# A nanobody against a Rhodococcus head decoration protein

The surface our nanobody covers is a patch of short strands and neighboring loops on the head decoration protein of an unclassified Rhodococcus. Every structure and binding effect here comes from evaluating computer-built interfaces, and none is measured.

Target sequence: MDLNVKREDFGQDDRSWLATAHGTETARPINIDVASFAGKYPDGWIKSGYPLKKIGTRYGLRVDGDTDPIEGHLYTAVKVPAGLAVVAGALYWHGAVLTAKLPQSVNAAGQATARDIRYF

Starting nanobody: QVQLQESGGGLVQAGGSLRLSCAVSGSIFNIALMDWYRQAPGKQRELVASLDSDGGPLYADSVKGRFTITRDNAKNTVYLQMNSLKPEDTAVYYCHAQFWRSRDFFDGDYYWGQGTQVTVSS

Folding the sequences together gives this model.
């Protein structure tokens, strides 16, 4: 069904933070620590683009000041049904990101921690 | 089209063991997550154990070292082995699965089992 349904037709996912389509085909499945996103999904959805760090075997929200490196950015918006502590998502680990379009800013120190992401 | 069927609940004395099973209709190779949750009367549902196709298990602190989650792909079944049971483990246990809807990771389908009662008497 891929070409007959645009990604934006599935709801509130705004991927304008992607600078190019480069790297999107290598996005990896990950498990998301829902608690790290407290207050970030008032409509039931975690927006794509949030910077992610590793939390044990899961991934969670990285904020400026964290010592953990940015492993990548959340590739697609993720629905968070009530009562779930973990949800599956995808990691955009390689590519280019428009910093002004991110749902949460990443300062220069944070940008420097990302091994395979170029920030514009 | 995906159905989750729990079994293995029941009454057990403290210190005893139970093994819960969750049979999944359909292919489990598309499963993003398989989880066990529990809900005691008057309490919020809480995560007990989680297992994905590629990652190691995750456990709630209250069950670490006592419970083990495993998957048998040949039988399309996920198990929760519960040892050293305590009265506070009494709850309805729910199997939960998240499936990928597409290769673009654009949304997932979420499925709950009907629940199976575990009662641990003192």
């Amino acid at each position: 069904m891929d070409l007959n349904v645009k990604r934006e037709d599935f709801g509130q996912d705004d991927r304008s933070w992607l600078a190019t389509a480069h790297g999107t085909e290598t996005a990896r499945p990950i498990n998301i620590d829902v608690a790290s996103f407290a207050g970030k999904y008032p409509d039931g959805w975690i927006k794509s683009g949030y910077p992610l760090k590793k939390i044990g075997t899961r991934y969670g929200l990285r904020v400026d000041g964290d010592t953990d490196p940015i492993e990548g950015h959340l590739y697609t918006a993720v629905k968070v049904p009530a009562g779930l502590a973990v949800v599956a998502g995808a990691l955009y680990w390689h590519g280019a990101v428009l910093t002004a379009k991110l749902p949460q800013s990443v300062n220069a120190a944070g940008q420097a921690t990302a091994r395979d992401i170029r920030y514009f | 089209q995906v159905q989750l069927q729990e079994s293995g609940g029941g009454l057990v004395q403290a210190g005893g063991s139970l093994r819960l099973s969750c049979a999944v209709s359909g292919s489990i190779f598309n499963i993003a997550l398989m989880d066990w949750y529990r809900q005691a009367p008057g309490k919020q549902r809480e995560l007990v154990a989680s297992l994905d196709s590629d990652g190691g298990p995750l456990y709630a602190d209250s069950v670490k070292g006592r419970f083990t989650i495993t998957r048998d792909n040949a039988k399309n079944t996920v198990y929760l082995q519960m040892n050293s049971l305590k009265p506070e483990d009494t709850a309805v246990y729910y199997c939960h699965a998240q499936f990928w809807r597409s290769r673009d990771f654009f949304d997932g389908d979420y499925y709950w089992g009907q629940g199976t009662q575990v009662t641990v008497s003192s």

Numbering runs sequentially along each chain. Substitutions are always in the nanobody, and each trial is compared with the best design so far, the template.

## 1. Position 106

We begin with Phe106 to Trp, in CDR3, where the phenyl ring touches target Phe10. The substitution seems to enhance predicted affinity, and we keep it. The tryptophan lies against target Thr76 instead, while nanobody Tyr110 gains contact with target Lys79 and nanobody Leu33 leaves target Asn31. The larger ring may settle the loop more snugly.

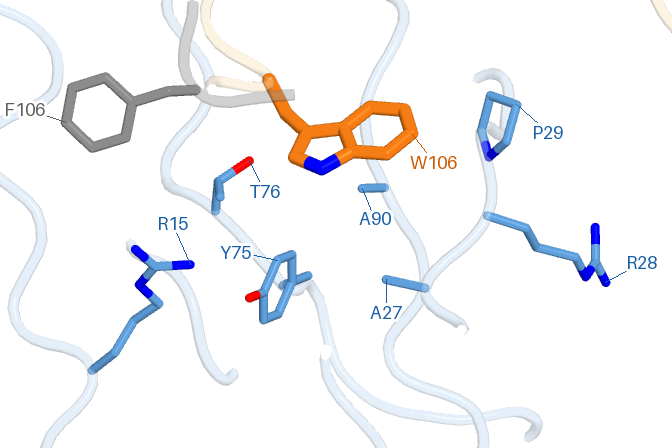
Phe106 to Trp near target Pro29, Tyr75 and Thr76, with the old side chain gray, the new one orange and target residues blue. The close-ups each come from a single predicted structure, whose polar contacts are dashed; a bond that most other predictions lack is treated as absent in the text.

## 2. Positions 100 and 106

Next we pair Trp100 to Leu with Trp106 to Ser. These CDR3 rings rest on target Ala88 and Gly89, and on Thr76, respectively. The predicted effect: unfavorable for binding. The variant finds no reliable placement. Lost aromatic surface is a plausible cause, though we cannot apportion the blame.

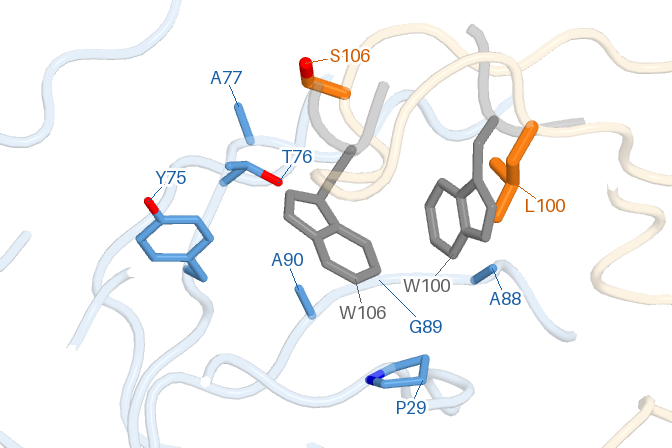
Trp100 to Leu and Trp106 to Ser near target Thr76, Ala88 and Gly89.

## 3. Position 98

Now take Gln98 to Leu. This CDR3 glutamine touches target Ala88 and hydrogen-bonds to its backbone. My guess, from the modelling, is that the substitution greatly weakens binding. No convincing complex emerges, perhaps because leucine leaves that backbone group without a polar partner.

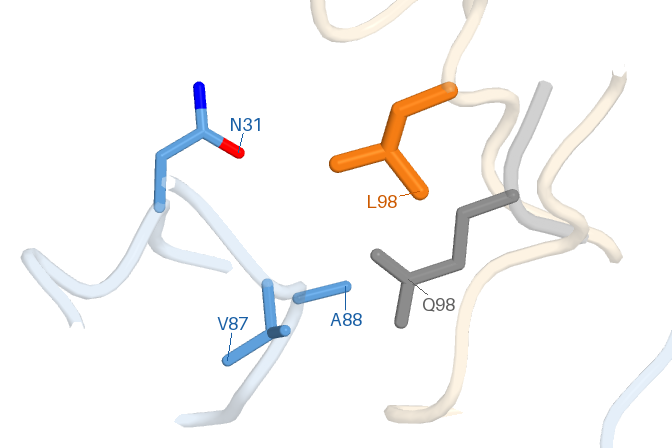
Gln98 to Leu beside target Val87 and Ala88.

## 4. Positions 52 and 110

Here are Asp52 to Tyr and Tyr110 to Gln. Asp52, in CDR2, hydrogen-bonds to target Asn31. Tyr110, in CDR3, lies against target Lys79, Pro81 and Leu84 and hydrogen-bonds to the Lys79 backbone. Together they seem to diminish predicted affinity sharply, leaving the binding geometry uncertain. Crowding at Asn31 or the missing ring could each be responsible.

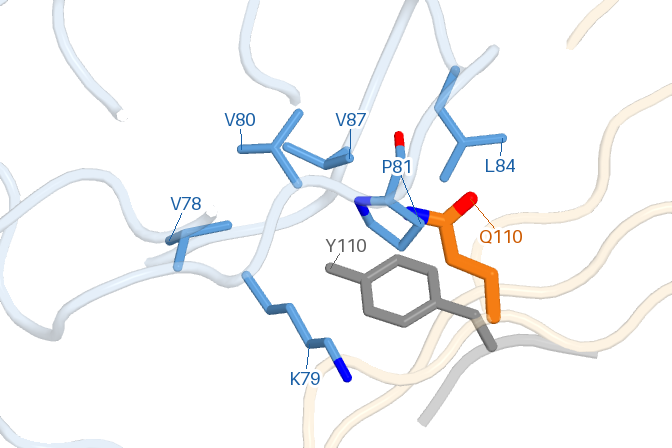
Tyr110 to Gln, overlaid on the template's pose, near target Lys79, Pro81 and Leu84.

## 5. Position 98

We try Gln98 to Asn, again at the residue bonded to the backbone of target Ala88. The computed effect: strongly unfavorable for binding, with no trustworthy pose. Asparagine keeps the amide but is one carbon shorter. Taken with leucine, this suggests the site needs both polarity and reach.

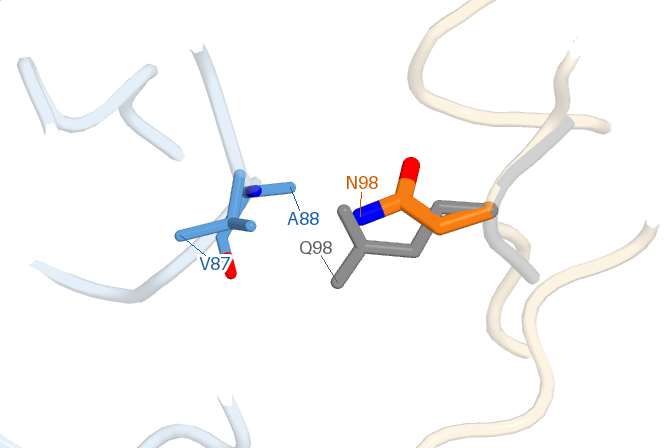
Gln98 to Asn, overlaid on the template's pose, beside target Val87 and Ala88.

## 6. Position 100

Consider Trp100 to Gln alone, replacing the ring over target Ala88 and Gly89. My guess, given the prediction, is that it weakens binding. The nanobody cannot be placed with confidence. Such small target residues leave a shallow surface that a flat ring probably covers better than a flexible polar chain.

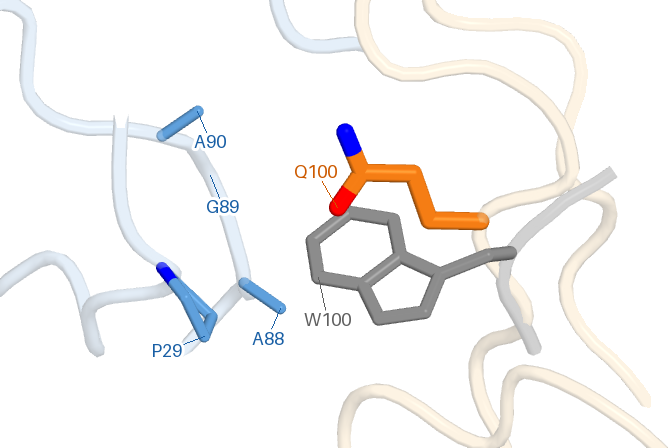
Trp100 to Gln near target Pro29, Ala88 and Gly89.

## 7. Positions 101 and 110

Now Arg101 to Tyr accompanies Tyr110 to Glu. Arg101, in CDR3, touches target Phe10, and Tyr110 covers target Lys79, Pro81 and Leu84. The pair seems to diminish modelled affinity severely, and no dependable pose results. A carboxylate likely suits proline and leucine poorly, even with lysine nearby, but the change at 101 may contribute.

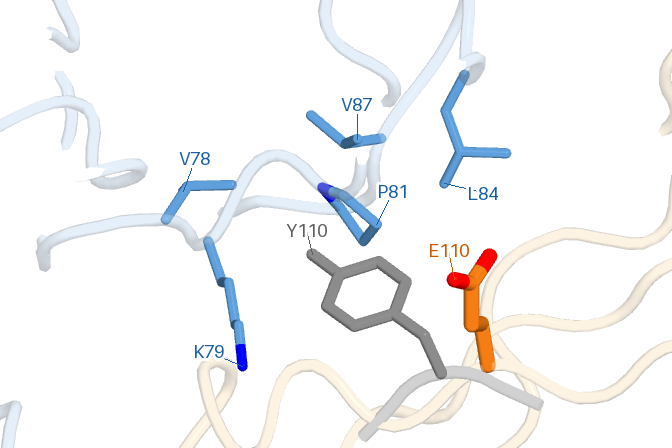
Tyr110 to Glu near target Lys79, Pro81 and Leu84.

## 8. Positions 58 and 107

Next come Leu58 to Glu and Asp107 to Glu. Nanobody Leu58, in CDR2, leans on target Arg58, while Asp107, in CDR3, grazes target Phe10 and Trp45. The predicted effect: favorable for binding, so both enter the template.

Glu58 forms a salt bridge with target Arg58 and a hydrogen bond with target Thr57. Glu107 meets target Trp45, and nanobody Asp54 pairs with target Arg28. Charge matching is an attractive explanation, although neither substitution is tested alone.

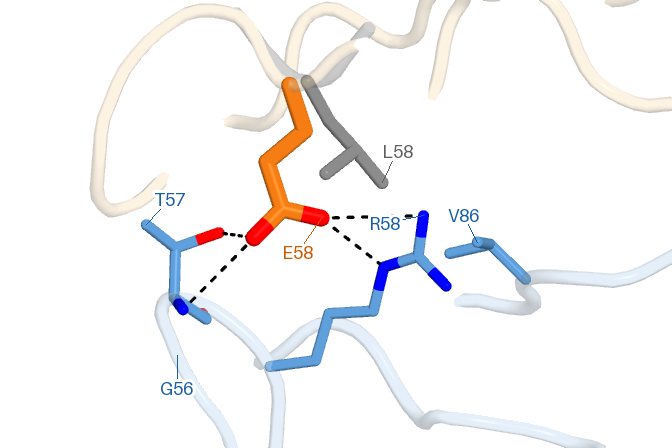
Leu58 to Glu beside target Thr57 and Arg58.

## 9. Position 50

We turn to Ser50 to Arg, at a CDR2 residue with no lasting target contact. Going by the computation, I expect it to weaken binding greatly. No credible arrangement appears. A long, positive side chain may simply not fit between nanobody Leu33 and Glu58 and the target.

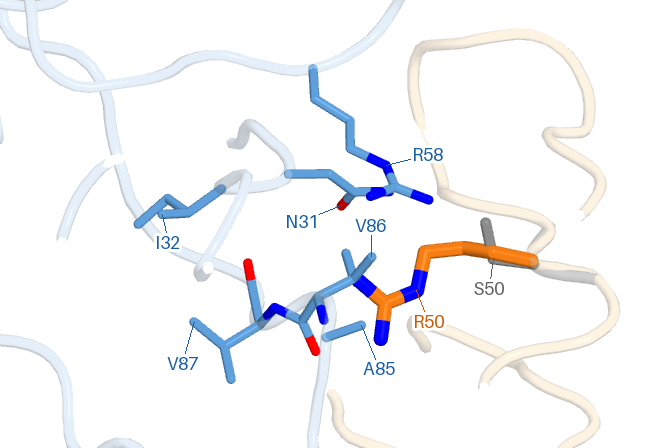
Ser50 to Arg, overlaid on the template's pose, near target Asn31, Arg58 and Val86.

## 10. Position 108

Now Gly108 to Ile, at a CDR3 residue that also lacks a steady contact. This seems to enhance predicted affinity, and it is carried forward.

Ile108 rests on target Ala88. Nanobody Gln98 adds a hydrogen bond to the backbone of target Val86, Leu33 regains target Asn31, and Arg103 reaches target Pro29. Both salt bridges from trial 8 disappear, so added nonpolar contact, and perhaps a stiffer loop, apparently outweigh them.

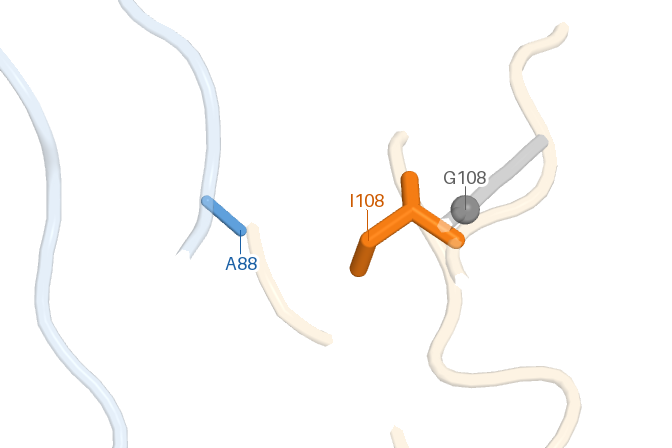
Gly108 to Ile beside target Ala88.

## 11. Positions 106 and 110

We combine Trp106 to Phe with Tyr110 to Phe. By now Trp106 spans target Ala27, Arg28, Pro29, Tyr75, Thr76 and Ala90, and Tyr110 still bonds to the target Lys79 backbone. The predicted effect: about neutral for binding, so the template stands.

Phe106 gives up Arg28 and Thr76. Phe110 loses the hydrogen bond but lies against target Lys79, Pro81 and Leu84, and the Glu58 salt bridge returns. Rings may suffice at both positions, or a gain may mask a loss.

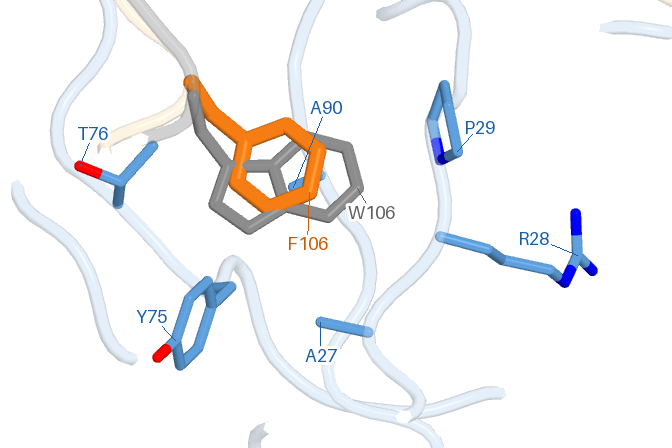
Trp106 to Phe near target Ala27, Pro29, Tyr75 and Ala90.

## 12. Position 105

Take Phe105 to Tyr, where the CDR3 ring only brushes target Thr76. My reading of the prediction is that binding is essentially unchanged, and we keep the template. Tyrosine makes the same glancing contact, so its hydroxyl presumably finds little to do.

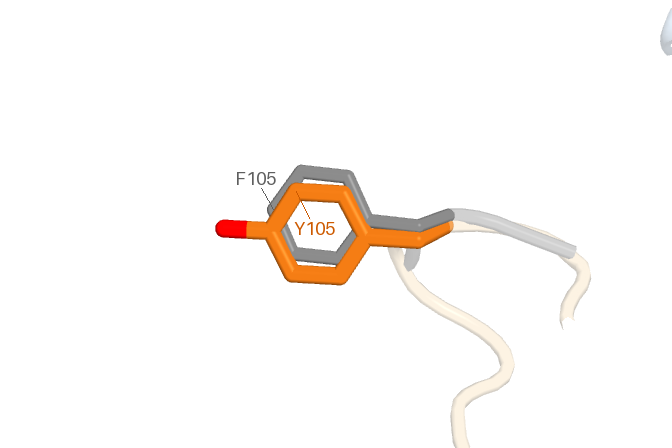
Phe105 to Tyr, with no target residue close enough to draw.

## 13. Positions 104, 105 and 110

Here Asp104 to Arg joins Phe105 to Tyr and Tyr110 to Phe. Asp104, in CDR3, has no steady partner, Phe105 skims target Thr76, and Tyr110 touches target Pro81 and Leu84 while bonding to the Lys79 backbone. The combination seems to enhance computed affinity and becomes the template.

Arg104 has no steady partner either, Tyr105 reaches target Val5, and Phe110 trades the hydrogen bond for a close fit against Lys79. Nanobody Glu58 recovers its salt bridge, while Asp52 loses packing with target Asn31 and Arg103 leaves target Pro29. These contacts do not single out a cause.

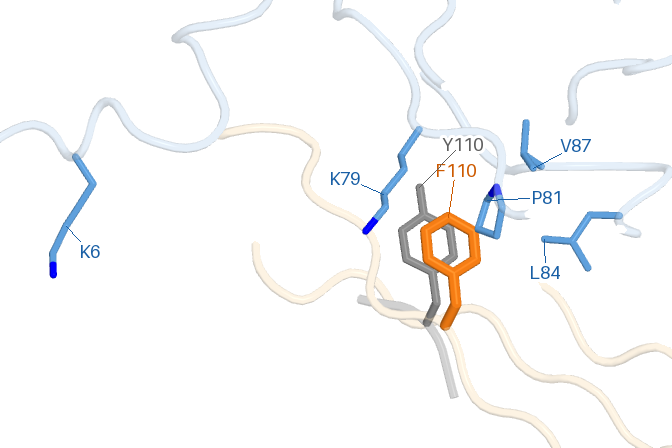
Tyr110 to Phe near target Lys79, Pro81 and Leu84.

## 14. Position 105

We try Tyr105 to Phe, removing the hydroxyl from the ring on target Val5. The modelled effect: roughly neutral for binding, so tyrosine stays. Phenylalanine meets target Phe10 instead. As in trial 12, the hydroxyl looks dispensable.

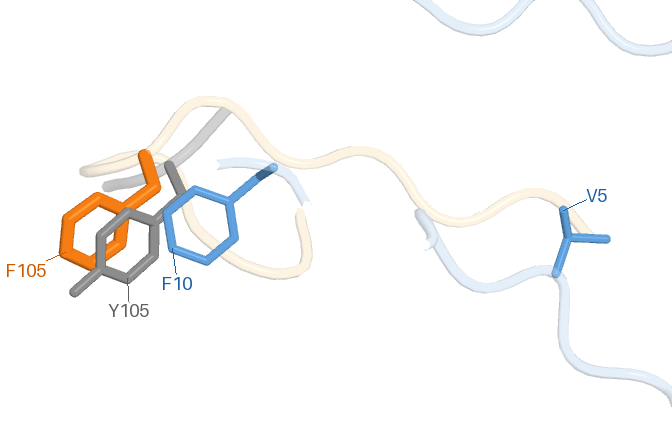
Tyr105 to Phe near target Val5 and Phe10.

## 15. Position 100

Now Trp100 to Tyr, again at the ring covering target Ala88 and Gly89. My guess from the model is that binding stays about the same, and tryptophan remains. Tyrosine only grazes target Pro29, and nanobody Leu33 loses target Asn31 and Val87. The contacts do not explain this tolerance, but the contrast with glutamine suggests that a ring matters, perhaps for loop shape.

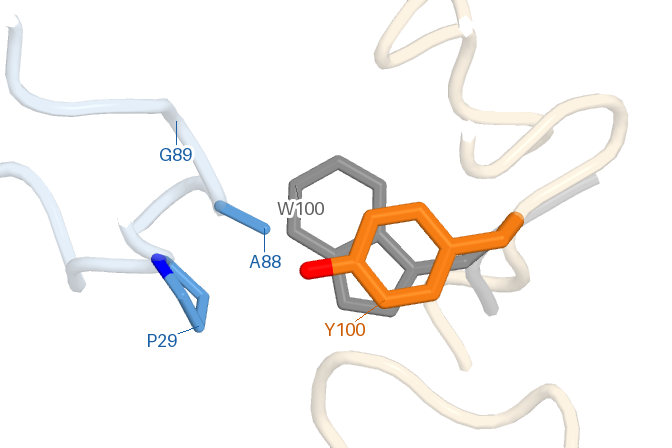
Trp100 to Tyr near target Pro29, Ala88 and Gly89.

## 16. Position 107

Consider Glu107 to Gln, at a residue that now has no persistent target contact. It seems to leave predicted affinity about intact, and we do not adopt it. Glutamine just brushes target Asp9, so charge here probably matters little.

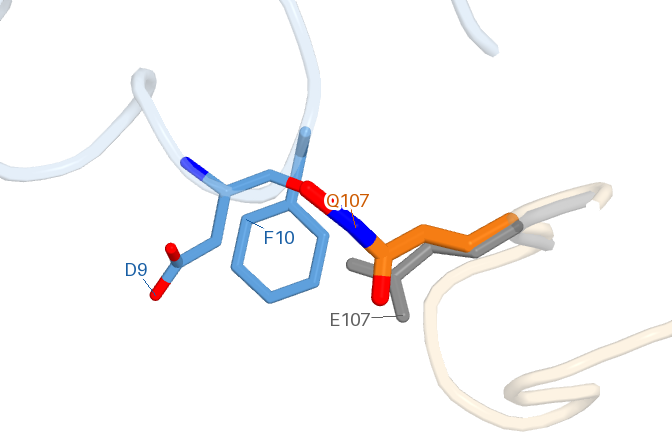
Glu107 to Gln near target Asp9 and Phe10.

## What this target wants

The best design is that of trial 13, with a confidently modelled interface and far better predicted binding than the start. It carries Glu58, Arg104, Tyr105, Trp106, Glu107, Ile108 and Phe110.

Final nanobody: QVQLQESGGGLVQAGGSLRLSCAVSGSIFNIALMDWYRQAPGKQRELVASLDSDGGPEYADSVKGRFTITRDNAKNTVYLQMNSLKPEDTAVYYCHAQFWRSRRYWEIDFYWGQGTQVTVSS

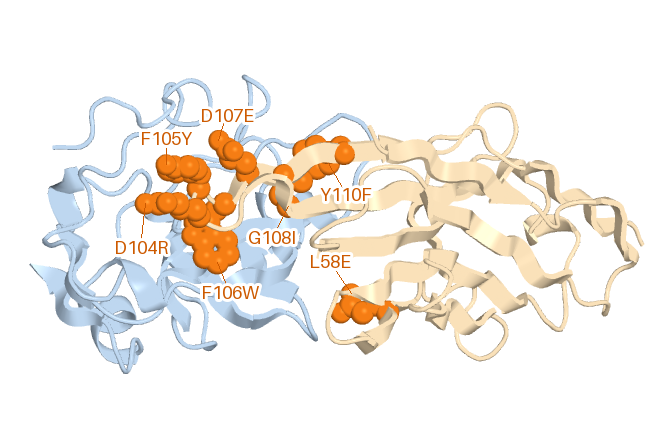
The whole final complex, with the target pale blue, the nanobody pale orange and side chains that differ from the start as orange spheres.

The predictions favor a nonpolar cover over the target stretch from Leu84 to Ala90, anchored by backbone hydrogen bonds. Nanobody Leu33, Tyr37, Leu47, His96 and Trp112 supply much of that cover, though none is varied here. Position 98 wants glutamine's reach and amide for the backbone of target Val86 and Ala88, and isoleucine at 108 adds contact with Ala88.

Around this core, they favor aromatic rings: tryptophan or tyrosine at 100, tryptophan at 106 against target Pro29 and Tyr75, and a ring at 110, hydroxyl optional, over target Pro81 and Leu84. Nanobody Asp52 and Glu58 offer polar partners to target Asn31 and Arg58, while 105 and 107 tolerate conservative swaps.

The predictions argue against leucine or asparagine at 98, glutamine at 100 and arginine at 50. With less certainty, since these changes come in pairs, they also discourage tyrosine at 52 and polar replacements for the rings at 106 and 110.